# Mutating an antibody Fv against lambda head decoration protein D

The starting design is an antibody Fv that sits against strands and neighbouring loops of its target, bacteriophage lambda head decoration protein D from Bacteroidota.

Target sequence: MGLQPVKTTFSSGVPVWQKVDQTAQGGFVLDTTGLTLGNTIAAGTAIVIDEATRKAKPTTADTDTPAGLLYEDVKIEVGATLDVVIAGTIYARRGPAVSAALKAKMPRITFSNSF

Starting design: VH: EVQLVESGGGLVQPGGSLRLSCAASGFTISDYYMHWVRQAPGKGLEWVAYISTGDDSTSYADSVKGRFTISADTSKNTAYLQMNSLRAEDTAVYYCARDGQKPDDYPYIIKQYDFEYWGQGTLVTVSS VL: DIQMTQSPSSLSASVGDRVTITCRASQSIKDYLAWYQQKPGKAPKLLIYSADVLQSGVPSRFSGSRSGTDFTLTISSLQPEDFATYYCQQAKSFPLTFGQGTKVEIK

Here is the predicted structure of the unmutated complex.
């Protein structure tokens, strides 16, 4: 088995998640406020949830408290639903950059640099 | 108001060179992706080149690789297309276009490349 | 490279007609498709991005849809100002590619 962690791409495509251990209970509806309809939010994006409204949105600042990371890409449209991973291992190079400040608030998520 | 104004087109012999300019106003080009798209007389649209002016990454159509160079001067808010070793098949109206997406505004947005604003075009004729 | 196959190459229609133009991608591009209108002597104008999102300022008689790799531009009630050539463009990956265009003529 070749263990080349450098920039070699996988030929079978690009799963973002190495392992998903737990998602937040139930689904959430995307809060489209301040987002451009028709764009797509990448899997692995740090997500803030509002349990009272069951709405979720990307973090906008390092001071936010993310619940976890977006499980799959989500097209921005009214009524879009999404799942949030709260524990697991992500291939860090395959998702969007997440700041150290935000990573520190998600201790059950491992950001793997192994591809 | 967003405006893009191309200049520098003209008549040139095969093997010659031209530099096209795309002067931008109403926005800062370093905040956007910029493209060149061309259209031969009576023909369809062909994408030519792309630049991300923030990190100077570029991409080119195979038909122009090695001959054309896209660049930008952020101090003049202007993109350029340097065209060398011109051929008759390079005859076209050349448009510059601003991408609909910004490179760094929301890094979690998956990039897609469409042409939100276009200049009026400048004609390049390559003929002996 | 992702090829875009557009049909028909031309059509004639009357004011008020429903007009459809189709575009097929040679591989999956998800929703990353744009539609442009170009009038003679003018630059193209973006109508629709992300397959079905109407660009600001574009009349609501224009709409887009996707089924797999098949994309459709619809003009629900053709107007005299809609005489133009229409292009689809895949917006997913370099090299960016266009369909060959559809010329719409109004009788």
């Amino acid at each position: 088995m070749g263990l080349q962690p450098v920039k070699t791409t996988f030929s079978s495509g690009v799963p973002v998640w190495q392992k998903v251990d737990q998602t937040a209970q139930g689904g959430f509806v995307l809060d489209t406020t301040g987002l451009t309809l028709g764009n797509t939010i990448a899997a692995g994006t740090a997500i803030v949830i509002d349990e009272a409204t069951r709405k979720a949105k990307p973090t906008t600042a390092d001071t936010d408290t993310p619940a976890g990371l977006l499980y799959e890409d989500v097209k921005i449209e009214v009524g879009a639903t999404l799942d949030v991973v709260i524990a697991g291992t992500i291939y860090a190079r395959r998702g969007p950059a997440v700041s150290a400040a935000l990573k520190a608030k998600m201790p059950r998520i491992t950001f793997s640099n192994s591809f | 108001e967003v405006q893009l104004v191309e200049s520098g087109g003209g008549l040139v012999q095969p093997g010659g060179s031209l530099r096209l300019s795309c002067a931008a106003s109403g926005f800062t080009i370093s905040d956007y992706y910029m493209h060149w798209v061309r259209q031969a007389p009576g023909k369809g649209l062909e994408w030519v080149a792309y630049i991300s002016t923030g990190d100077d990454s570029t991409s080119y159509a195979d038909s122009v690789k090695g001959r054309f160079t896209i660049s930008a001067d952020t101090s003049k808010n202007t993109a350029y297309l340097q065209m060398n070793s011109l051929r008759a098949e390079d005859t076209a109206v050349y448009y510059c276009a601003r991408d609909g997406q910004k490179p760094d505004d929301y890094p979690y947005i998956i990039k897609q490349y469409d042409f939100e604003y276009w200049g009026q075009g400048t004609l390049v004729t390559v003929s002996s | 490279d992702i090829q875009m196959t557009q049909s028909p190459s031309s059509l004639s229609a009357s004011v008020g007609d429903r007009v459809t133009i189709t575009c097929r991608a040679s591989q999956s591009i998800k929703d990353y498709l744009a539609w442009y209108q170009q009038k003679p002597g003018k630059a193209p104008k973006l109508l629709i991005y992300s397959a079905d999102v109407l660009q600001s300022g574009v009349p609501s008689r224009f709409s887009g849809s996707r089924s797999g790799t098949d994309f459709t531009l619809t003009i629900s009630s053709l107007q005299p100002e809609d005489f133009a050539t229409y292009y689809c463009q895949q917006a997913k990956s370099f090299p960016l590619t266009f369909g060959q265009g559809t010329k719409v003529e109004i009788k």

Every structure and outcome here is a model's prediction, untested at the bench. Numbering is sequential along each chain. Antibody residues are marked VH or VL, and unmarked residues belong to the target.

CDR-H3 lies backbone to backbone with the target, with hydrogen bonds from VH Tyr108 to Ala42 and from VH Ile110 to Thr40. Alongside, VL Lys30 forms a salt bridge with Asp73, while VL Asp31 and VL Asp52 both pair with Lys75.

## 1. VH G54Y/D104N/K111Q

Predicted affinity decreases sharply with VH G54Y/D104N/K111Q. None of these positions holds a steady target contact before or after. The pose shifts, but the contacts do not explain the loss, and the starting design remains the current lead.

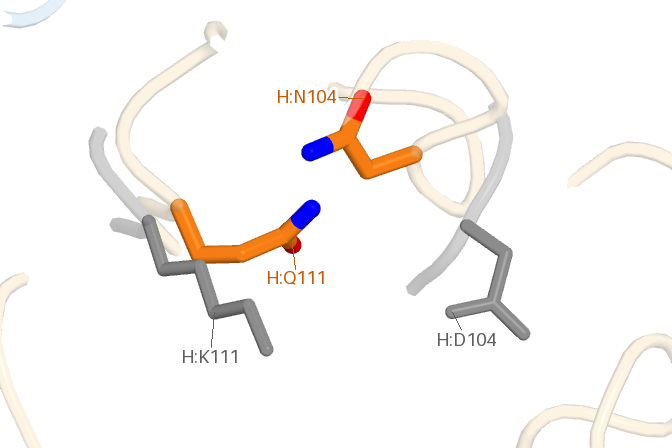
VH K111Q and D104N, with old side chains gray and new ones orange; target residues, blue in other close-ups, are too distant to draw. Only one of the repeated predictions is pictured each time, with dashes for its possible hydrogen bonds; some don't hold up in repeat predictions, and the text doesn't count them.

## 2. VH I109V/Q112N, VL S50D/D52Y

VH I109V/Q112N with VL S50D/D52Y comes out far behind in the prediction, with no reliable placement. Originally, VH Ile109 rests on Asn39 and VL Ser50 hydrogen-bonds to the Gly38 backbone. Disturbing these contacts while removing one of Lys75's acidic partners may be too much.

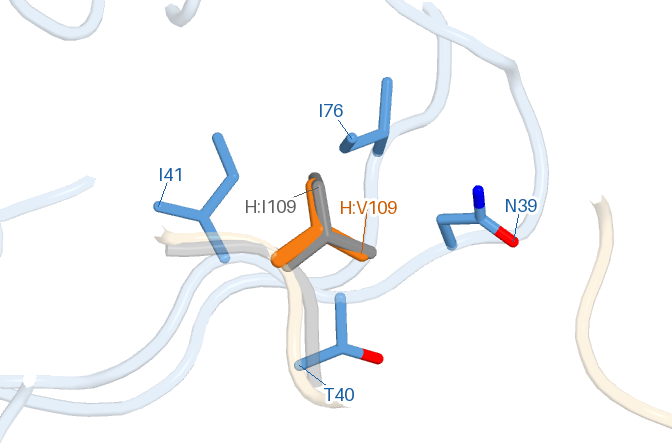
VH I109V beside target Asn39, Thr40, Ile41 and Ile76.

## 3. VH Y108M/I110R, VL D31Q/Y49I

Combining VH Y108M/I110R and VL D31Q/Y49I makes predicted binding much weaker. No convincing complex emerges. The mutations remove the VH Tyr108 ring from Thr45, Pro58 and Pro96, a charge facing Lys75, and VL Tyr49's hydrogen bond to the Leu37 backbone. They also put a long, charged side chain where VH Ile110 packed. Any of these could contribute.

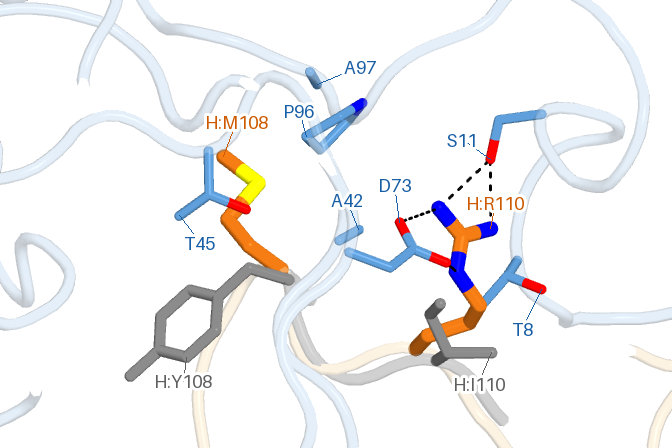
VH Y108M/I110R near target Ala42, Thr45, Asp73 and Pro96.

## 4. VH G54Y/K111Q, VL Y32F

VH G54Y/K111Q with VL Y32F outperforms the starting design in silico and becomes the current lead. In a shifted pose, VL Phe32 packs against Thr40, which the tyrosine only grazed, so losing the hydroxyl may let the ring settle closer. Neither VH position makes steady contact. Relative to mutant 1, this design both adds VL Y32F and omits VH D104N, so neither difference earns sole credit.

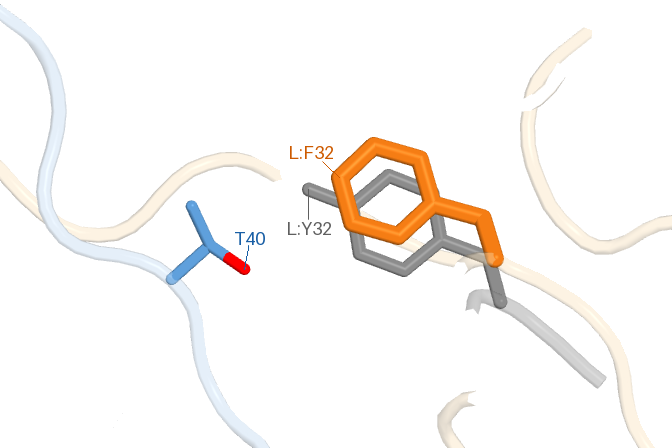
VL Y32F next to target Thr40.

## 5. VH D105P/Y108F, VL V53Y

With VH D105P/Y108F and VL V53Y, predicted affinity decreases. The pose moves: VH Phe108 keeps the backbone bond to Ala42 but trades Pro96 for Leu35, while VH position 105 stays out of contact. VL Tyr53 gains packing against Lys75 and a hydrogen bond to Glu77, yet VL Ser50 stops packing against Gly38. The new contacts may not repay those displaced.

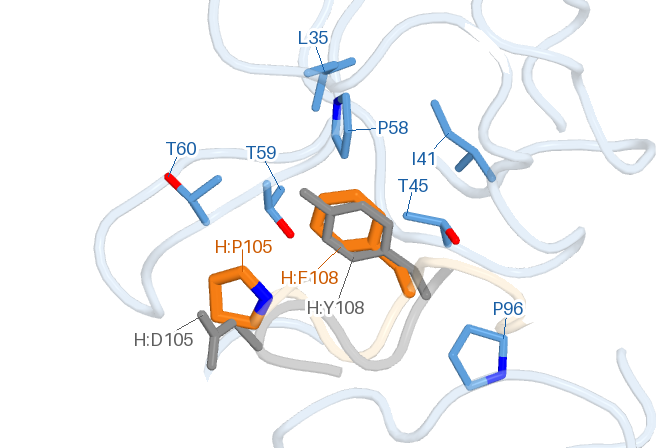
VH Y108F and D105P with target Leu35, Ile41, Thr45, Pro58 and Pro96.

## 6. VL Y49F/S50N/D52N

VL Y49F/S50N/D52N leaves predicted binding about level, so the current lead stays. As the pose adjusts, VL Phe49 gives up the Leu37 hydrogen bond and leans on Gly38, and VL Asn52 replaces the Lys75 salt bridge with a hydrogen bond. VL Asn50 keeps the serine's bonds and adds one to Thr40, though VL Phe32 loses its packing there. Gains and losses seem to cancel.

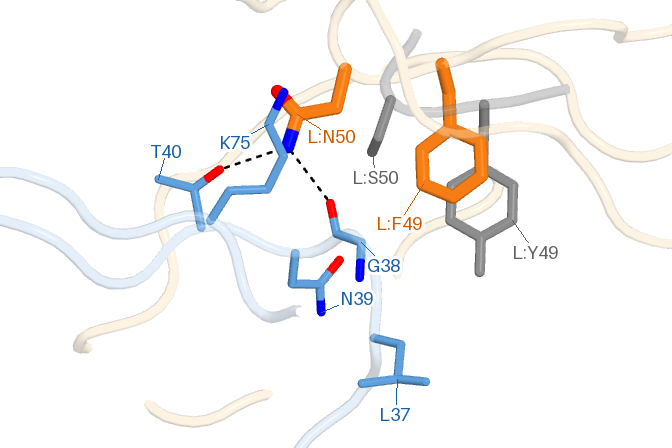
VL S50N and Y49F around target Leu37, Gly38, Thr40 and Lys75.

## 7. VL D31E/Y49F/S50P

VL D31E/Y49F/S50P underperforms heavily in silico. In the altered pose, both Lys75 salt bridges vanish, and VL Glu31 sits near the similarly charged Asp73. VL positions 49 and 50 also lose their contacts. Since mutant 6 tolerated VL Y49F, the likelier culprits are the longer acid and the proline, which cannot donate hydrogen bonds.

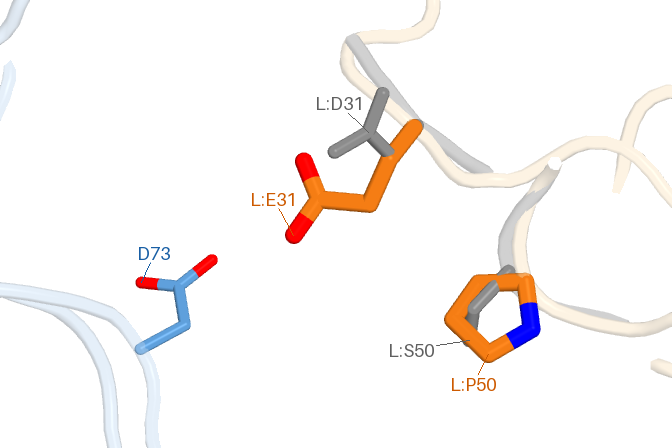
VL D31E/S50P near target Asp73, with the old binder laid onto the new pose.

## 8. VH Y108E/I109L/I110M, VL F32L

Predicted binding is far weaker for VH Y108E/I109L/I110M plus VL F32L. The mutant cannot be placed with confidence. Glutamate probably suits the largely nonpolar patch of Ile41, Thr45, Pro58 and Pro96 poorly, and the other mutations reshape side chains that rested on Asn39 and Thr40.

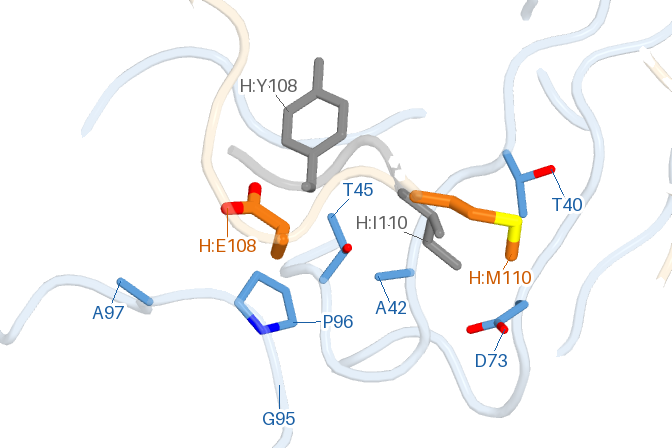
VH Y108E/I110M overlaid on the earlier pose, near target Thr40, Ala42, Thr45 and Pro96.

## 9. VH P107W/I109F/I110M, VL V53Q

VH P107W/I109F/I110M with VL V53Q falls far behind in the prediction, and its pose is uncertain. VH Pro107 and VL Val53 only brushed the target, whereas the two isoleucines packed against Asn39, Thr40, Ala42 and Asp73. Isoleucine's branched shape favors an extended backbone, so replacing both may loosen the pairing with the target.

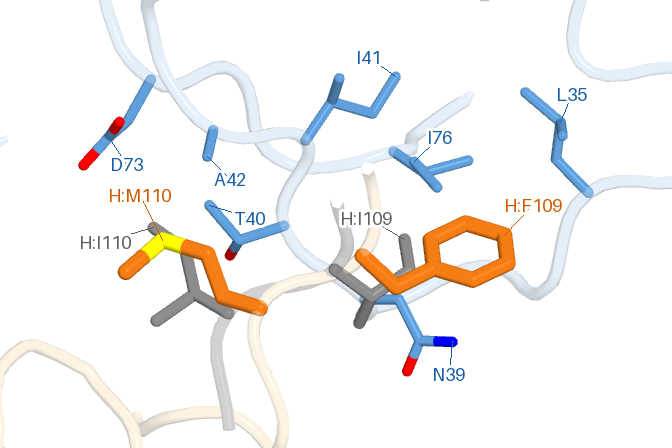
VH I109F/I110M among target Asn39, Thr40, Ile41, Ala42 and Asp73.

## 10. VH D55E/P103A/D105E/Q112R

Predicted affinity increases with VH D55E/P103A/D105E/Q112R, making it the current lead. Where glutamine only skimmed the surface, the longer VH Arg112 hydrogen-bonds to Asn39. The pose shifts, with VH Gln101 losing its own Asn39 bond and VH Tyr108 leaving Ile41. VH Glu55 and VH Ala103 lightly touch Lys7, while VH Glu105 has no steady partner. Arginine's reach is a plausible contributor, but it is not tested alone.

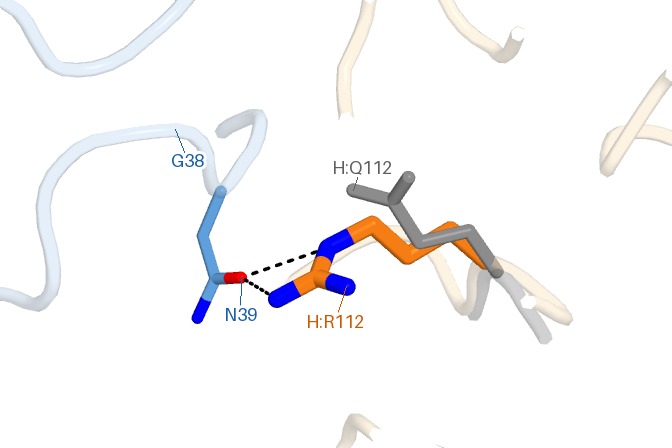
VH Q112R beside target Gly38 and Asn39.

## 11. VH S52F/D104N/Y106P

VH S52F/D104N/Y106P comes out ahead in the prediction and is carried forward. VH Phe52 makes no steady contact, VH Asn104 now grazes Val6, Lys7 and Thr8, and VH Pro106 gives up the tyrosine's contact with Thr60. Meanwhile, VH Ile109 gains packing against Ile41, perhaps because proline stiffens the loop in a useful shape. VH D104N also appeared in mutant 1, so its effect may depend on context.

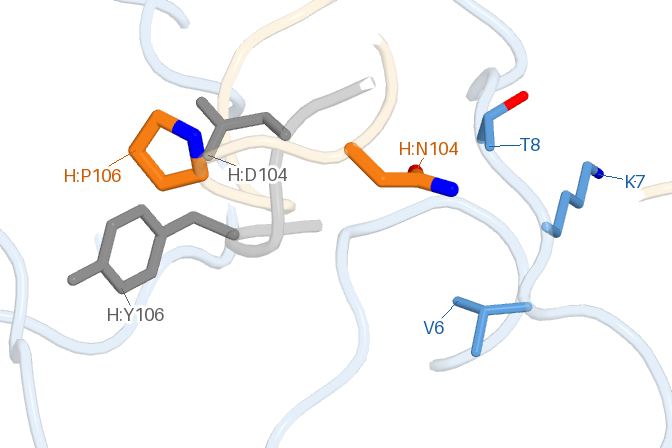
VH D104N/Y106P near target Val6, Lys7 and Thr8, with the old binder laid onto the new pose.

## 12. VH I110H/R112W, VL D31E

VH I110H/R112W with VL D31E brings a large decrease in predicted affinity. No dependable pose results. Three working contacts are altered together: VH Ile110's nonpolar packing, VH Arg112's bond to Asn39 and VL Asp31's salt bridge to Lys75. Their shares of the loss cannot be separated.

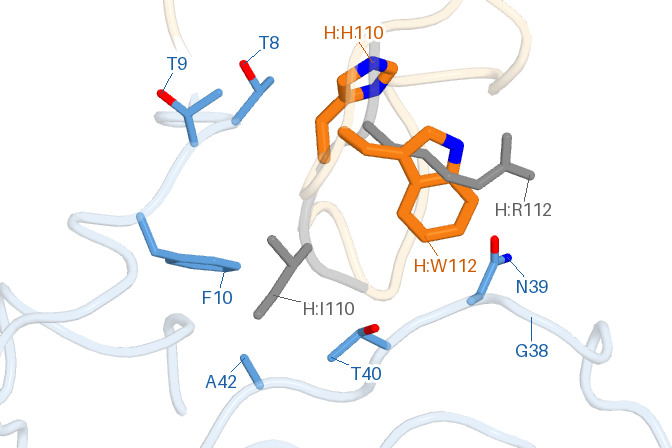
VH I110H/R112W placed on the earlier pose, beside target Phe10, Asn39, Thr40 and Ala42.

## 13. VH N104T/Y108V/I110T, VL S50M

The mutant carrying VH N104T/Y108V/I110T and VL S50M greatly underperforms in silico. Its placement is unresolved. Valine and threonine both favor extended backbones but are smaller than the residues they replace at VH 108 and 110, suggesting that packing surface matters too. Methionine may also crowd Gly38, where VL Ser50 fitted.

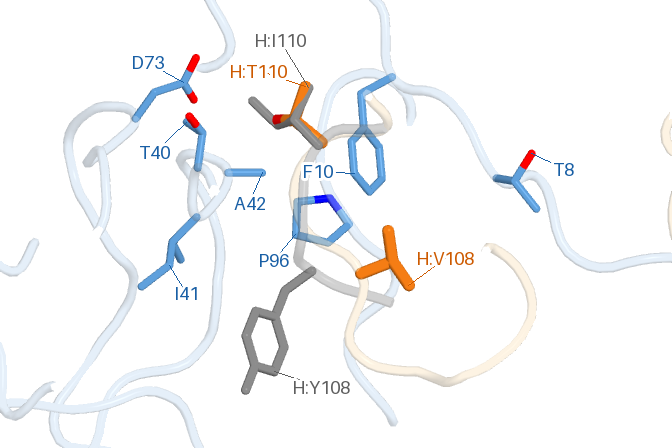
VH Y108V/I110T superimposed on the earlier pose, with target Thr40, Ala42, Asp73 and Pro96.

## 14. VH F52L/Y108E/I109V

For VH F52L/Y108E/I109V, predicted binding is much weaker, and no trustworthy complex is modelled. VH Phe52 had no steady contact to lose. Suspicion falls instead on the charge replacing the ring against Pro58 and Pro96, and on the shorter side chain facing Asn39 and Ile41.

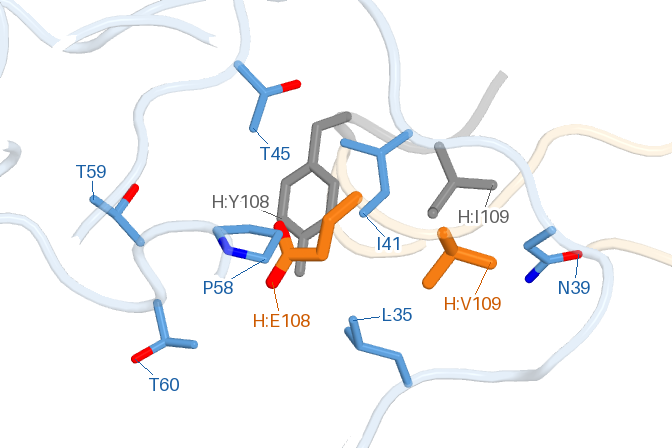
VH Y108E/I109V set onto the earlier pose, near target Asn39, Ile41, Thr45 and Pro58.

## 15. VH F52S/Y54G/R112Q/F115L

VH F52S/Y54G/R112Q/F115L comes out behind in the prediction. VH Tyr54 rests on Pro5 in the current lead, and glycine forfeits that contact. VH Gln112 loses the Asn39 bond, while VH positions 52 and 115 remain without steady contacts. In the shifted pose, VH Gln101 and VH Glu105 bond to Asn39 instead, Ile41 packing passes from VH Ile109 to VH Ile110, and VL Ser50 stops packing against Gly38. The replacement contacts apparently do not compensate.

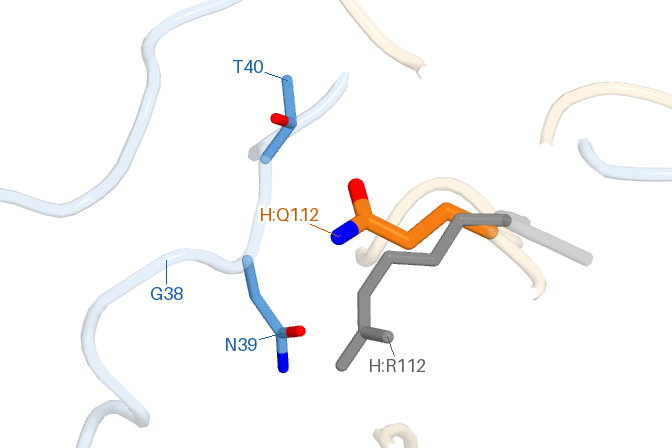
VH R112Q with target Gly38, Asn39 and Thr40.

## The final design and what the target wants

Mutant 11 is the best overall, with a confidently modelled interface and much stronger predicted binding than the start. It accumulates VH S52F/G54Y/D55E/P103A/D104N/D105E/Y106P/K111Q/Q112R and VL Y32F.

Final design: VH: EVQLVESGGGLVQPGGSLRLSCAASGFTISDYYMHWVRQAPGKGLEWVAYIFTYEDSTSYADSVKGRFTISADTSKNTAYLQMNSLRAEDTAVYYCARDGQKANEPPYIIQRYDFEYWGQGTLVTVSS VL: DIQMTQSPSSLSASVGDRVTITCRASQSIKDFLAWYQQKPGKAPKLLIYSADVLQSGVPSRFSGSRSGTDFTLTISSLQPEDFATYYCQQAKSFPLTFGQGTKVEIK

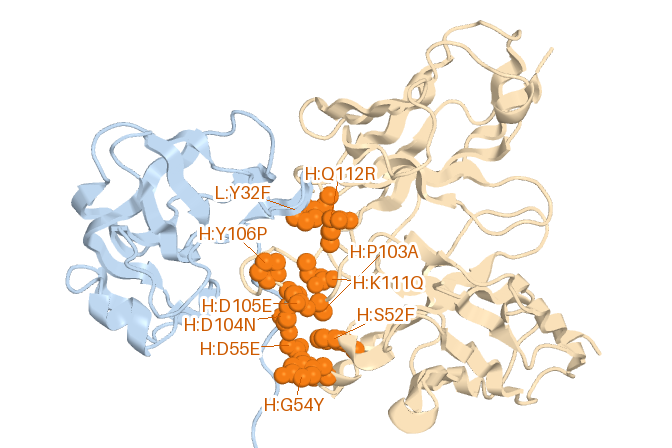
The final complex, with the target pale blue, the binder pale orange and side chains that differ from the start as orange spheres.

The predictions favor preserving the CDR-H3 core: tyrosine at VH 108 against Thr45, Pro58 and Pro96, and isoleucines at VH 109 and 110 along Asn39 to Ala42. Every mutant that removes that ring or either isoleucine fares far worse, though always alongside other mutations.

On VL, they favor lysine at 30 for Asp73, short acids at 31 and 52 for Lys75, and a small hydrogen-bonding residue at 50. Asparagines at VL 50 and 52 are tolerated together with phenylalanine at VL 49. Mutants with glutamate or glutamine at VL 31, or aspartate, proline or methionine at VL 50, all trail badly.

The predicted gains come from grouped mutations around this core. They favor VL Phe32 near Thr40, VH Arg112 reaching Asn39, VH Tyr54 on Pro5 and VH Glu55 against Lys7, next to the hydrogen bond from the unchanged VH Tyr33 to Thr8. Overall, the predictions reward building on the edges while avoiding charged or undersized side chains at VH 108 to 110.